# Changes to a minibinder against PuuR

The target was the bacterial HTH-type transcriptional regulator PuuR.

Target sequence: MKLGEKIKLIRKNKDYTLKELSEITGLSIGFLSNIERDLNSPSINNLQQICSALNINLMEILDEEISTNPITRVHEREEILKNIETNTTVESLLNRKASLNGIAITIEEESSFSDMSWGHGYDEIGIVVKGELEIEIDKTLYHLYEGDSIFIKQNTPHRYRNPSVTSSVVYWVSSKK

Starting binder sequence: MSEAEREREEAKEVIKLVMKENFPDADYEFEFRNEDGKEYMVLYVDSFVIRANSLSRMLRRIRYLKLFL

The two are predicted to dock like this:
């Protein structure tokens, strides 16, 4: 969905007219109409004014769905981020919006523990698909081997490392909030 | 200012606003790099590094910082 279409949809869902949005933002009705038709590209300042008026986060309007394909091939996984301290790569297992989140975490070599995560407002399951993982969950240390899975209840502190010289790959799946 | 320079400055402003709104306590560095004639953006937050070839992809990937911060 194009940016202007998203703005129009959100405006209509909140029952604002173009006139009302114009009055709130100080942008002309014609300018707003052209933005909603994707005929003009708004500046960042314009977008922030519109987002403020609609009470939405800038990330919400700029976030795009990448795919509707239910399949993500291994070579299609997008790199999300790296942790350079632990030589770790995080990839998305999903290419679409979903009520779940899925990531693959690869730690290439023996590592220190990650920084402590104090838990999240959702449950997680991890599955070791390659190598090993050492994980501390709520002060208890566990060693996982290929094929093992682990459940982390919401709001539970945990941190992990690769205890081996071979790469470690773990898939993590959680609900989104 | 060239179109490319304007686009880079706009991206920097978007990142500044997004990081302030969603991760106000995090220090970050944001820059553009060139590799083989292709420009991409890089965000550093603590030991994490996010790379992307578009602002839309950068913003999508920034959401994942909530899993680690």
């Amino acid at each position: 969905m194009k940016l202007g279409e998203k703005i129009k949809l959100i405006r209509k869902n909140k029952d604002y007219t173009l006139k009302e949005l114009s009055e709130i933002t100080g942008l002309s009705i014609g300018f707003l109409s052209n933005i909603e038709r994707d005929l003009n590209s708004p500046s960042i300042n314009n977008l922030q004014q519109i987002c403020s008026a609609l009470n939405i986060n800038l990330m919400e309007i700029l976030d795009e769905e990448i795919s509707t394909n239910p399949i993500t091939r291994v070579h299609e996984r997008e790199e999300i981020l790296k942790n350079i301290e632990t030589n770790t790569t995080v990839e998305s297992l999903l290419n679409r919006k979903a009520s779940l989140n899925g990531i693959a975490i690869t730690i290439e070599e023996e590592s220190s523990f990650s920084d402590m995560s104090w838990g999240h407002g959702y449950d997680e399951i991890g599955i070791v698909v390659k190598g090993e993982l050492e994980i501390e969950i709520d002060k208890t240390l566990y060693h996982l081997y290929e094929g093992d899975s682990i459940f982390i209840k919401q709001n539970t502190p945990h941190r992990y490392r690769n205890p081996s010289v071979t790469s470690s790959v773990v898939y993590w799946v959680s609900s989104k909030k | 200012m060239s179109e490319a320079e304007r686009e880079r400055e706009e991206a920097k402003e978007v990142i500044k606003l997004v990081m302030k709104e969603n991760f106000p306590d995090a220090d970050y560095e944001f820059e553009f790099r060139n590799e083989d004639g292709k420009e991409y953006m890089v965000l550093y937050v603590d030991s994490f590094v996010i790379r992307a070839n578009s602002l839309s992809r950068m913003l999508r990937r920034i959401r994942y910082l909530k899993l680690f911060l």

All structures and binding outcomes here were predicted by computer, not measured.

## Trial 1: Val14Tyr + Leu65Val

The starting design served as the first reference. Binder Val14, in helix 1, rested against target Ile44, while binder Leu65, in helix 2, only grazed target Leu81. Built from this reference, the Val14Tyr + Leu65Val variant was predicted to be a far weaker binder and was dropped.

Tyr14 reached target Ile44, Leu47, Leu58 and Leu62, and Val65 remained marginal. The bulky, polar-tipped ring may have fitted this aliphatic patch poorly, but the two changes were not tested separately.

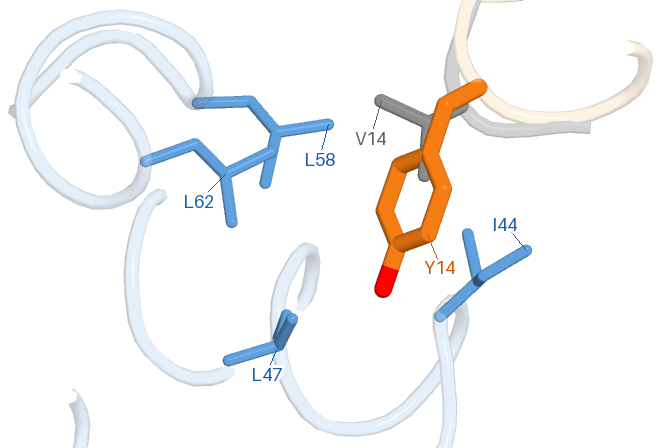
Val14Tyr, with the old side chain in gray, the new one in orange, and target Ile44, Leu47, Leu58 and Leu62 in blue. Dashes in these pictures mark polar contacts in a single prediction; the discussion ignores those that don't recur across predictions.

## Trial 2: Arg63Gly

Binder Arg63, in helix 2, lay against target Met59 and formed a salt bridge with target Asp63. With Arg63Gly, predicted target engagement was comparable to that of the reference, which stayed in place.

Glycine lost the salt bridge and scarcely reached the methionine. Binder Arg60 also lost its hydrogen bond to the backbone of target Glu64. These polar links apparently contributed little, perhaps because water competed for them.

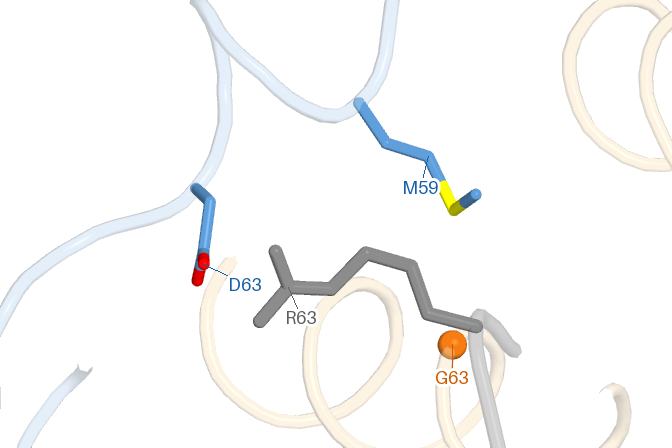
Arg63Gly beside target Met59 and Asp63.

## Trial 3: Ser47Gly + Ile50Trp

Binder loop residue Ser47 hydrogen-bonded to target Asn83, shared a backbone hydrogen bond with target Ile84 and touched target Glu85. Binder Ile50, in strand 3, leaned on target Leu81. The takeaway for Ser47Gly + Ile50Trp was that predicted binding deteriorated sharply, and the pair was discarded.

No reliable bound arrangement emerged, so contacts could not explain the loss. Glycine may have loosened the approach to the strand, or tryptophan may have been too large.

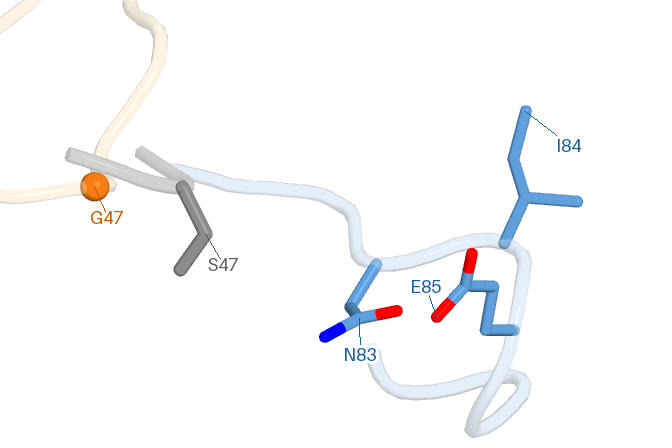
Ser47Gly with target Asn83, Ile84 and Glu85.

## Trial 4: Leu59Phe

Binder Leu59, in helix 2, sat against target Met59 and Leu62. With Leu59Phe, modelled affinity was neither raised nor lowered relative to the reference, and leucine was retained.

The ring contacted target Leu62 but no longer target Met59. Another hydrophobic residue seemed acceptable here, although extra bulk brought no advantage.

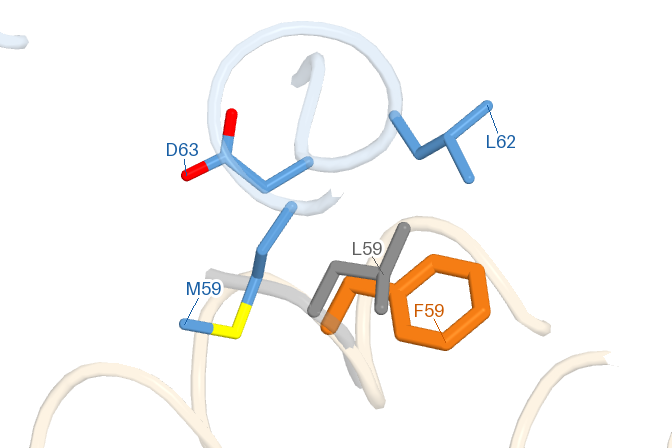
Leu59Phe near target Met59, Leu62 and Asp63.

## Trial 5: Val49Ile + Ser56Thr

Binder Val49, in strand 3, paired its backbone with that of target Lys82. Binder Ser56, in helix 2, touched and hydrogen-bonded to target Glu64. Val49Ile + Ser56Thr was predicted to leave the binder about as potent as the reference and was not adopted.

Ile49 preserved the backbone bond and added contact with target Ile84. Thr56 left target Glu64 for target Ile44, which binder Leu55 and Leu59 now also met. Binder Arg57 gained a salt bridge to target Glu65, while binder Arg60 and Arg63 lost links to target Asp63, Glu64 and Ile66. Gains and losses plausibly cancelled.

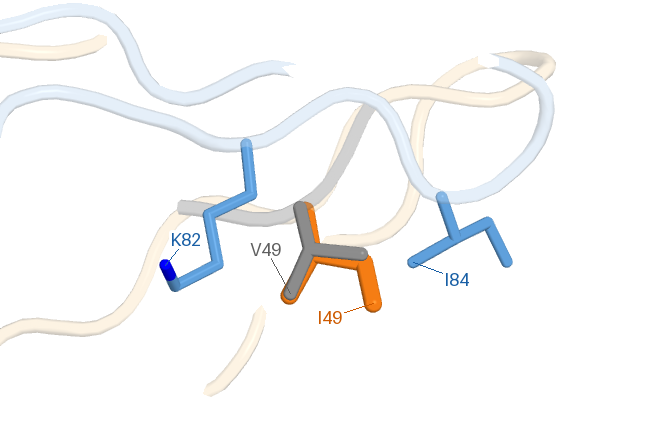
Val49Ile alongside target Lys82 and Ile84.

## Trial 6: Glu10Asp + Leu17Phe

In binder helix 1, Glu10 brushed target Ile44 and Leu17 contacted target Gln48. The Glu10Asp + Leu17Phe variant was computed to bind neither more strongly nor more weakly, so the reference stood.

Asp10 had no consistent partner, while Phe17 kept target Gln48 and reached target Leu58. Binder Arg60 lost its bond to the backbone of target Glu64. The added hydrophobic contact may have been too modest to matter, or was offset by the losses.

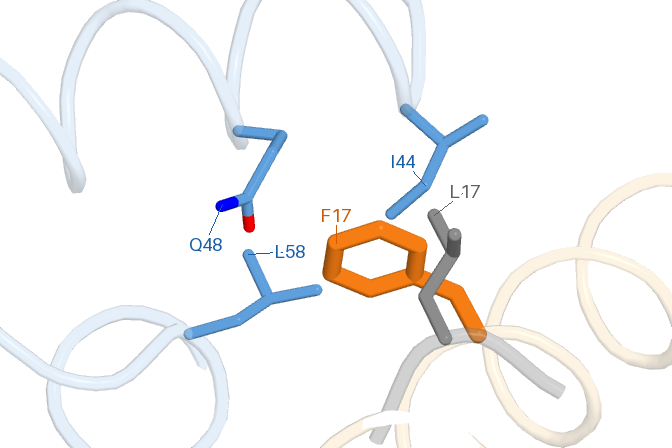
Leu17Phe with target Ile44, Gln48 and Leu58.

## Trial 7: Ser56Gly

Binder Ser56, near the start of helix 2, lay against target Glu64 and hydrogen-bonded to it. With Ser56Gly, predicted target engagement improved, and this variant became the reference.

Gly56 formed a backbone-to-backbone hydrogen bond with target Glu64. That glutamate also gained a hydrogen bond from binder Ser54 and contact with binder Arg57, though its backbone lost the bond from binder Arg60. Binder Leu59 now touched target Asp63. Removing the side chain probably let the target loop settle closer to the end of the helix.

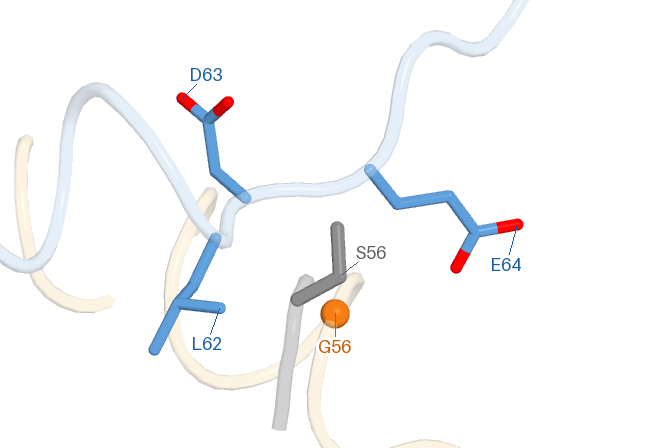
Ser56Gly beside target Leu62, Asp63 and Glu64.

## Trial 8: Val49Tyr + Tyr64Met

In the new reference, binder Val49 bonded to the backbone of target Lys82 and touched target Ile84. Binder Tyr64, in helix 2, spanned target Ile80 and Ile103. For Val49Tyr + Tyr64Met, the finding was that predicted binding deteriorated greatly, and neither change was kept.

Tyr49 held the backbone bond and lay along target Lys82 and Ile84, but Met64 reached only target Ile80. Binder Tyr44 gained contact with target Ile84, and binder Glu10 left target Ile44. Losing the ring's reach to target Ile103 was a plausible cause, though this pair could not establish it.

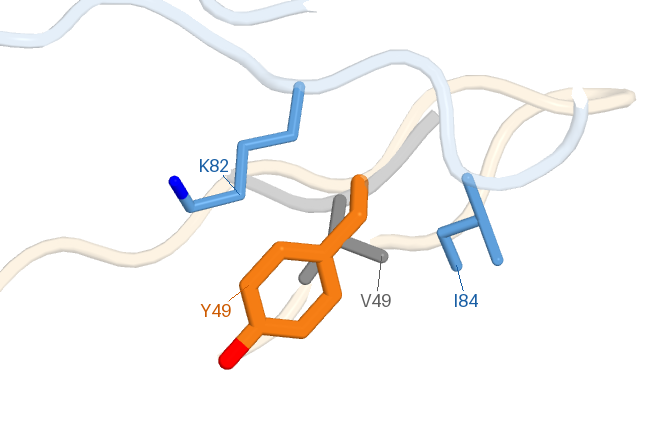
Val49Tyr next to target Lys82 and Ile84.

## Trial 9: Ser47Tyr + Gly56Met

Binder Ser47 engaged target Asn83, Ile84 and Glu85, and binder Gly56 bonded to the backbone of target Glu64. Relative to the reference, Ser47Tyr + Gly56Met lowered the expected affinity and was set aside.

Tyr47 kept the backbone bond to target Ile84 but lost the hydrogen bond to target Asn83. Met56 rested on target Leu62, and the bonds from binder positions 54 and 56 to target Glu64 disappeared. Binder Glu10 and Glu13 also parted from target Ile44. A long side chain at 56 may have undone the close approach, although Tyr47 could have contributed.

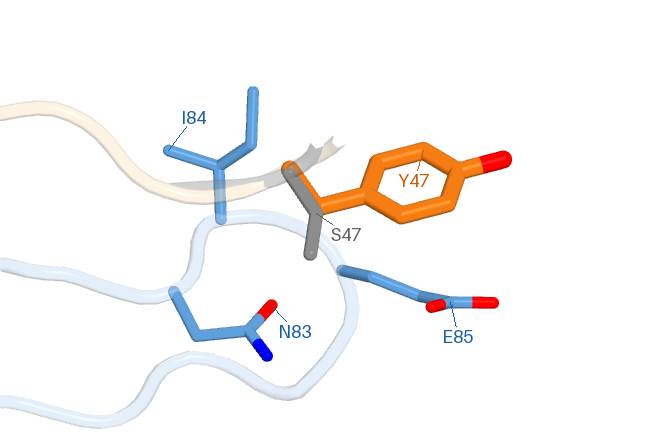
Ser47Tyr with target Asn83, Ile84 and Glu85.

## Trial 10: Ser47Pro + Ser54Thr

Both serines lay in binder loops, with Ser47 hydrogen-bonded to target Asn83 and Ile84, and Ser54 to target Glu64. Modelled target engagement with Ser47Pro + Ser54Thr was comparable to that of the reference, and both serines stayed.

Pro47 rested against target Asn83 and retained the backbone bond to target Ile84, while Thr54 still bonded to target Glu64. This suggested that the hydroxyl at binder position 47 was dispensable.

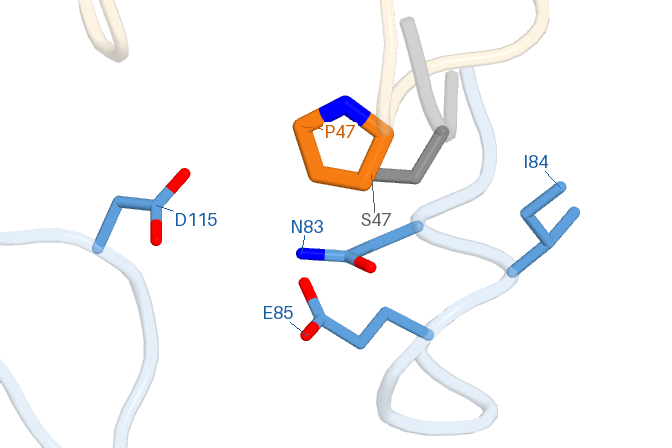
Ser47Pro near target Asn83, Ile84, Glu85 and Asp115.

## Trial 11: Tyr64Ser

Binder Tyr64 covered Ile80 and Ile103 on the target's strands. The Tyr64Ser variant, built from the reference, was predicted to be much the weaker binder and was rejected.

Serine still touched target Ile80 but fell short of Ile103, and binder Arg61 lost its close packing with target Glu78. This lone change showed the tyrosine's importance in the predictions. A small polar residue probably could not bury the two isoleucines as the broad ring had.

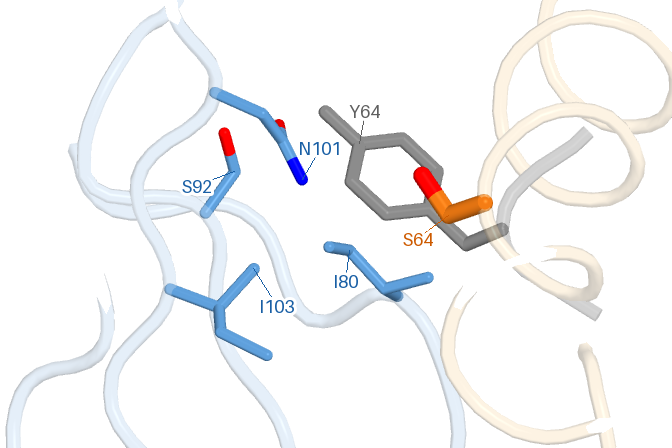
Tyr64Ser among target Ile80, Ser92, Asn101 and Ile103.

## Trial 12: Glu13Gln

Binder Glu13, in helix 1, leaned against target Ile44. The takeaway for Glu13Gln was that predicted binding held steady, leaving the reference unchanged.

Glutamine made the same contact. The isoleucine likely met the carbon stem that both side chains share, so the charge mattered little.

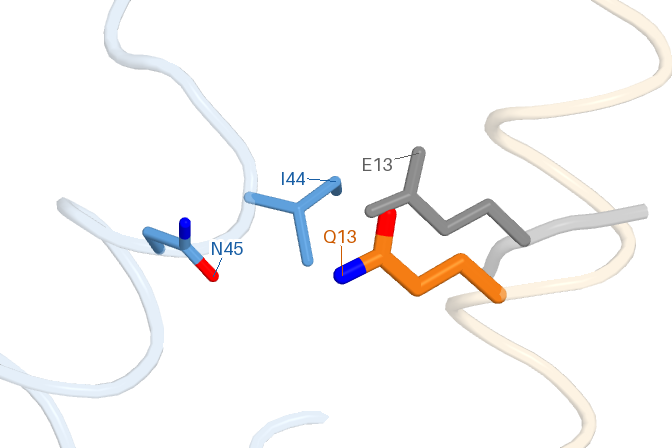
Glu13Gln beside target Ile44 and Asn45.

## Trial 13: Leu59Met + Arg61Lys

In helix 2, binder Leu59 touched target Leu62 and Asp63. Binder Arg61 lay against target Glu78 and Ile80, forming a salt bridge with the former and a hydrogen bond to the backbone of target Glu79. Leu59Met + Arg61Lys was predicted to render the binder more potent, and both changes entered the reference.

Binder Met59 contacted target Met59 and Leu62. Lys61 kept the arginine's contacts except the salt bridge, and binder Arg57 now formed one with target Glu78. Binder Leu67 gained target His120, while binder Ser47 and Ile50 lost contact with target Glu85 and Leu81, respectively. Flexible methionine may have fitted the hydrophobic patch better, or lysine may have made room for Arg57, but neither could be credited alone.

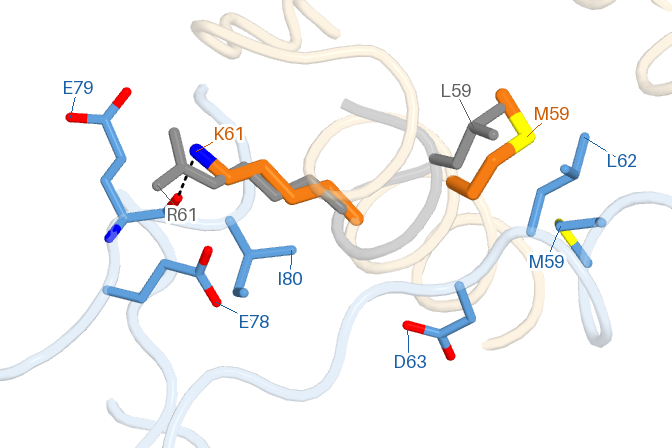
Leu59Met + Arg61Lys with target Met59, Leu62, Asp63, Glu78, Glu79 and Ile80.

## Trial 14: Lys61Met + Tyr64Ala

Binder Lys61 touched target Glu78 and Ile80 and bonded to the backbone of target Glu79, while binder Tyr64 lay across target Ile80 and Ile103. With Lys61Met + Tyr64Ala, computed affinity fell far below that of the reference, and the pair was dropped.

Met61 kept the packing but lost the hydrogen bond, and Ala64 touched only target Ile80. Binder Arg57 no longer rested on target Glu64 and Ile66, nor binder Leu67 on target His120. Given the result for Tyr64Ser, the missing ring probably explained much of the decline.

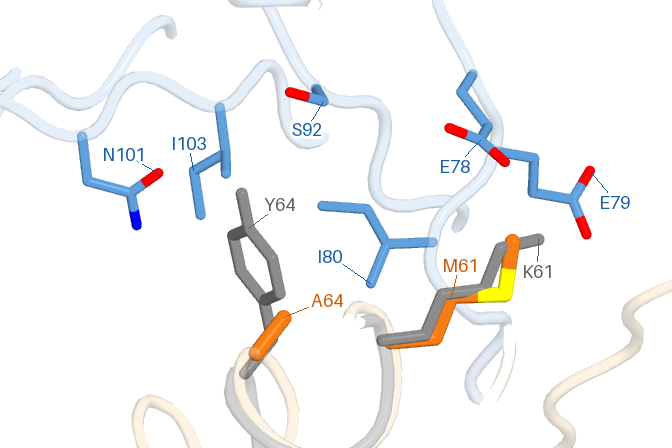
Lys61Met + Tyr64Ala with target Glu78, Glu79, Ile80, Ser92, Asn101 and Ile103.

## Trial 15: Val14Ala + Phe48Tyr

Binder Val14 contacted target Ile44, and binder Phe48, in strand 3, lay over target Leu81 and Asn83. Val14Ala + Phe48Tyr was predicted to leave the binder about equally potent and was not carried forward.

Both new residues kept those partners. Binder Glu10 gained a hydrogen bond to the backbone of target Ile44 and binder Ser47 regained target Glu85, while binder Leu67 lost target His120. A small residue at 14 and an aromatic ring at 48 apparently sufficed to preserve the fit.

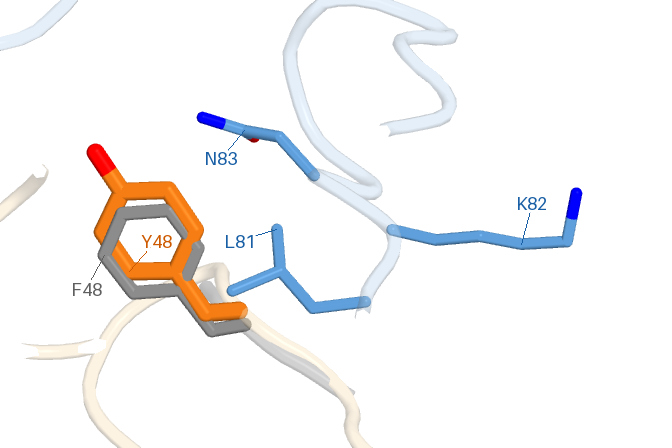
Phe48Tyr alongside target Leu81, Lys82 and Asn83.

## Final design: Ser56Gly + Leu59Met + Arg61Lys

The best design came from trial 13. It had a confidently modelled interface and was predicted to bind better than the starting design.

Final binder sequence: MSEAEREREEAKEVIKLVMKENFPDADYEFEFRNEDGKEYMVLYVDSFVIRANSLGRMMRKIRYLKLFL

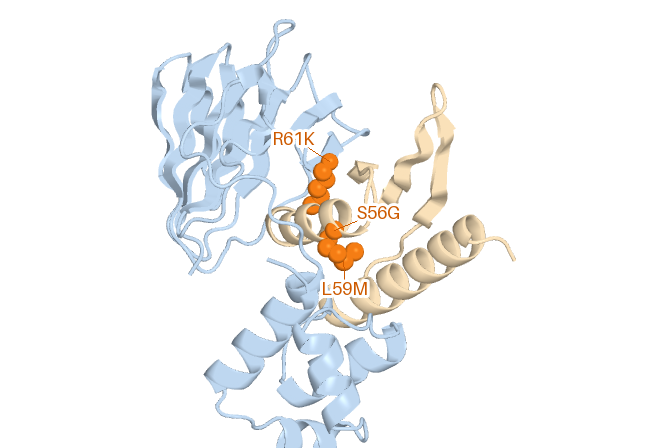
The final complex, with the target in pale blue, the binder in pale orange and the side chains that differ from the start as orange spheres.

## What the predictions favored against PuuR

The clearest preference was for tyrosine at binder position 64, its ring covering target Ile80 and Ile103. The predictions also favored glycine at binder position 56, allowing a backbone bond to target Glu64, with serine or threonine at 54 bonding to the same residue. Binder Met59 and Lys61 were favored as a pair, placing a flexible hydrophobic chain on target Met59 and Leu62 and a positively charged hydrogen-bond donor by target Glu78 and Glu79.

Binder positions 47 and 49 made backbone bonds to target Ile84 and Lys82, flanking an aromatic residue at 48 over target Leu81. Valine or alanine at binder position 14 suited target Ile44, and the charges at binder positions 13 and 63 appeared optional.

Above all, the predictions argued against replacing binder Tyr64 with a smaller, nonaromatic residue. They also cautioned against bulky side chains at binder positions 14, 49, 50 and 56, and glycine or tyrosine at 47, although each of those changes was seen only as half of a pair.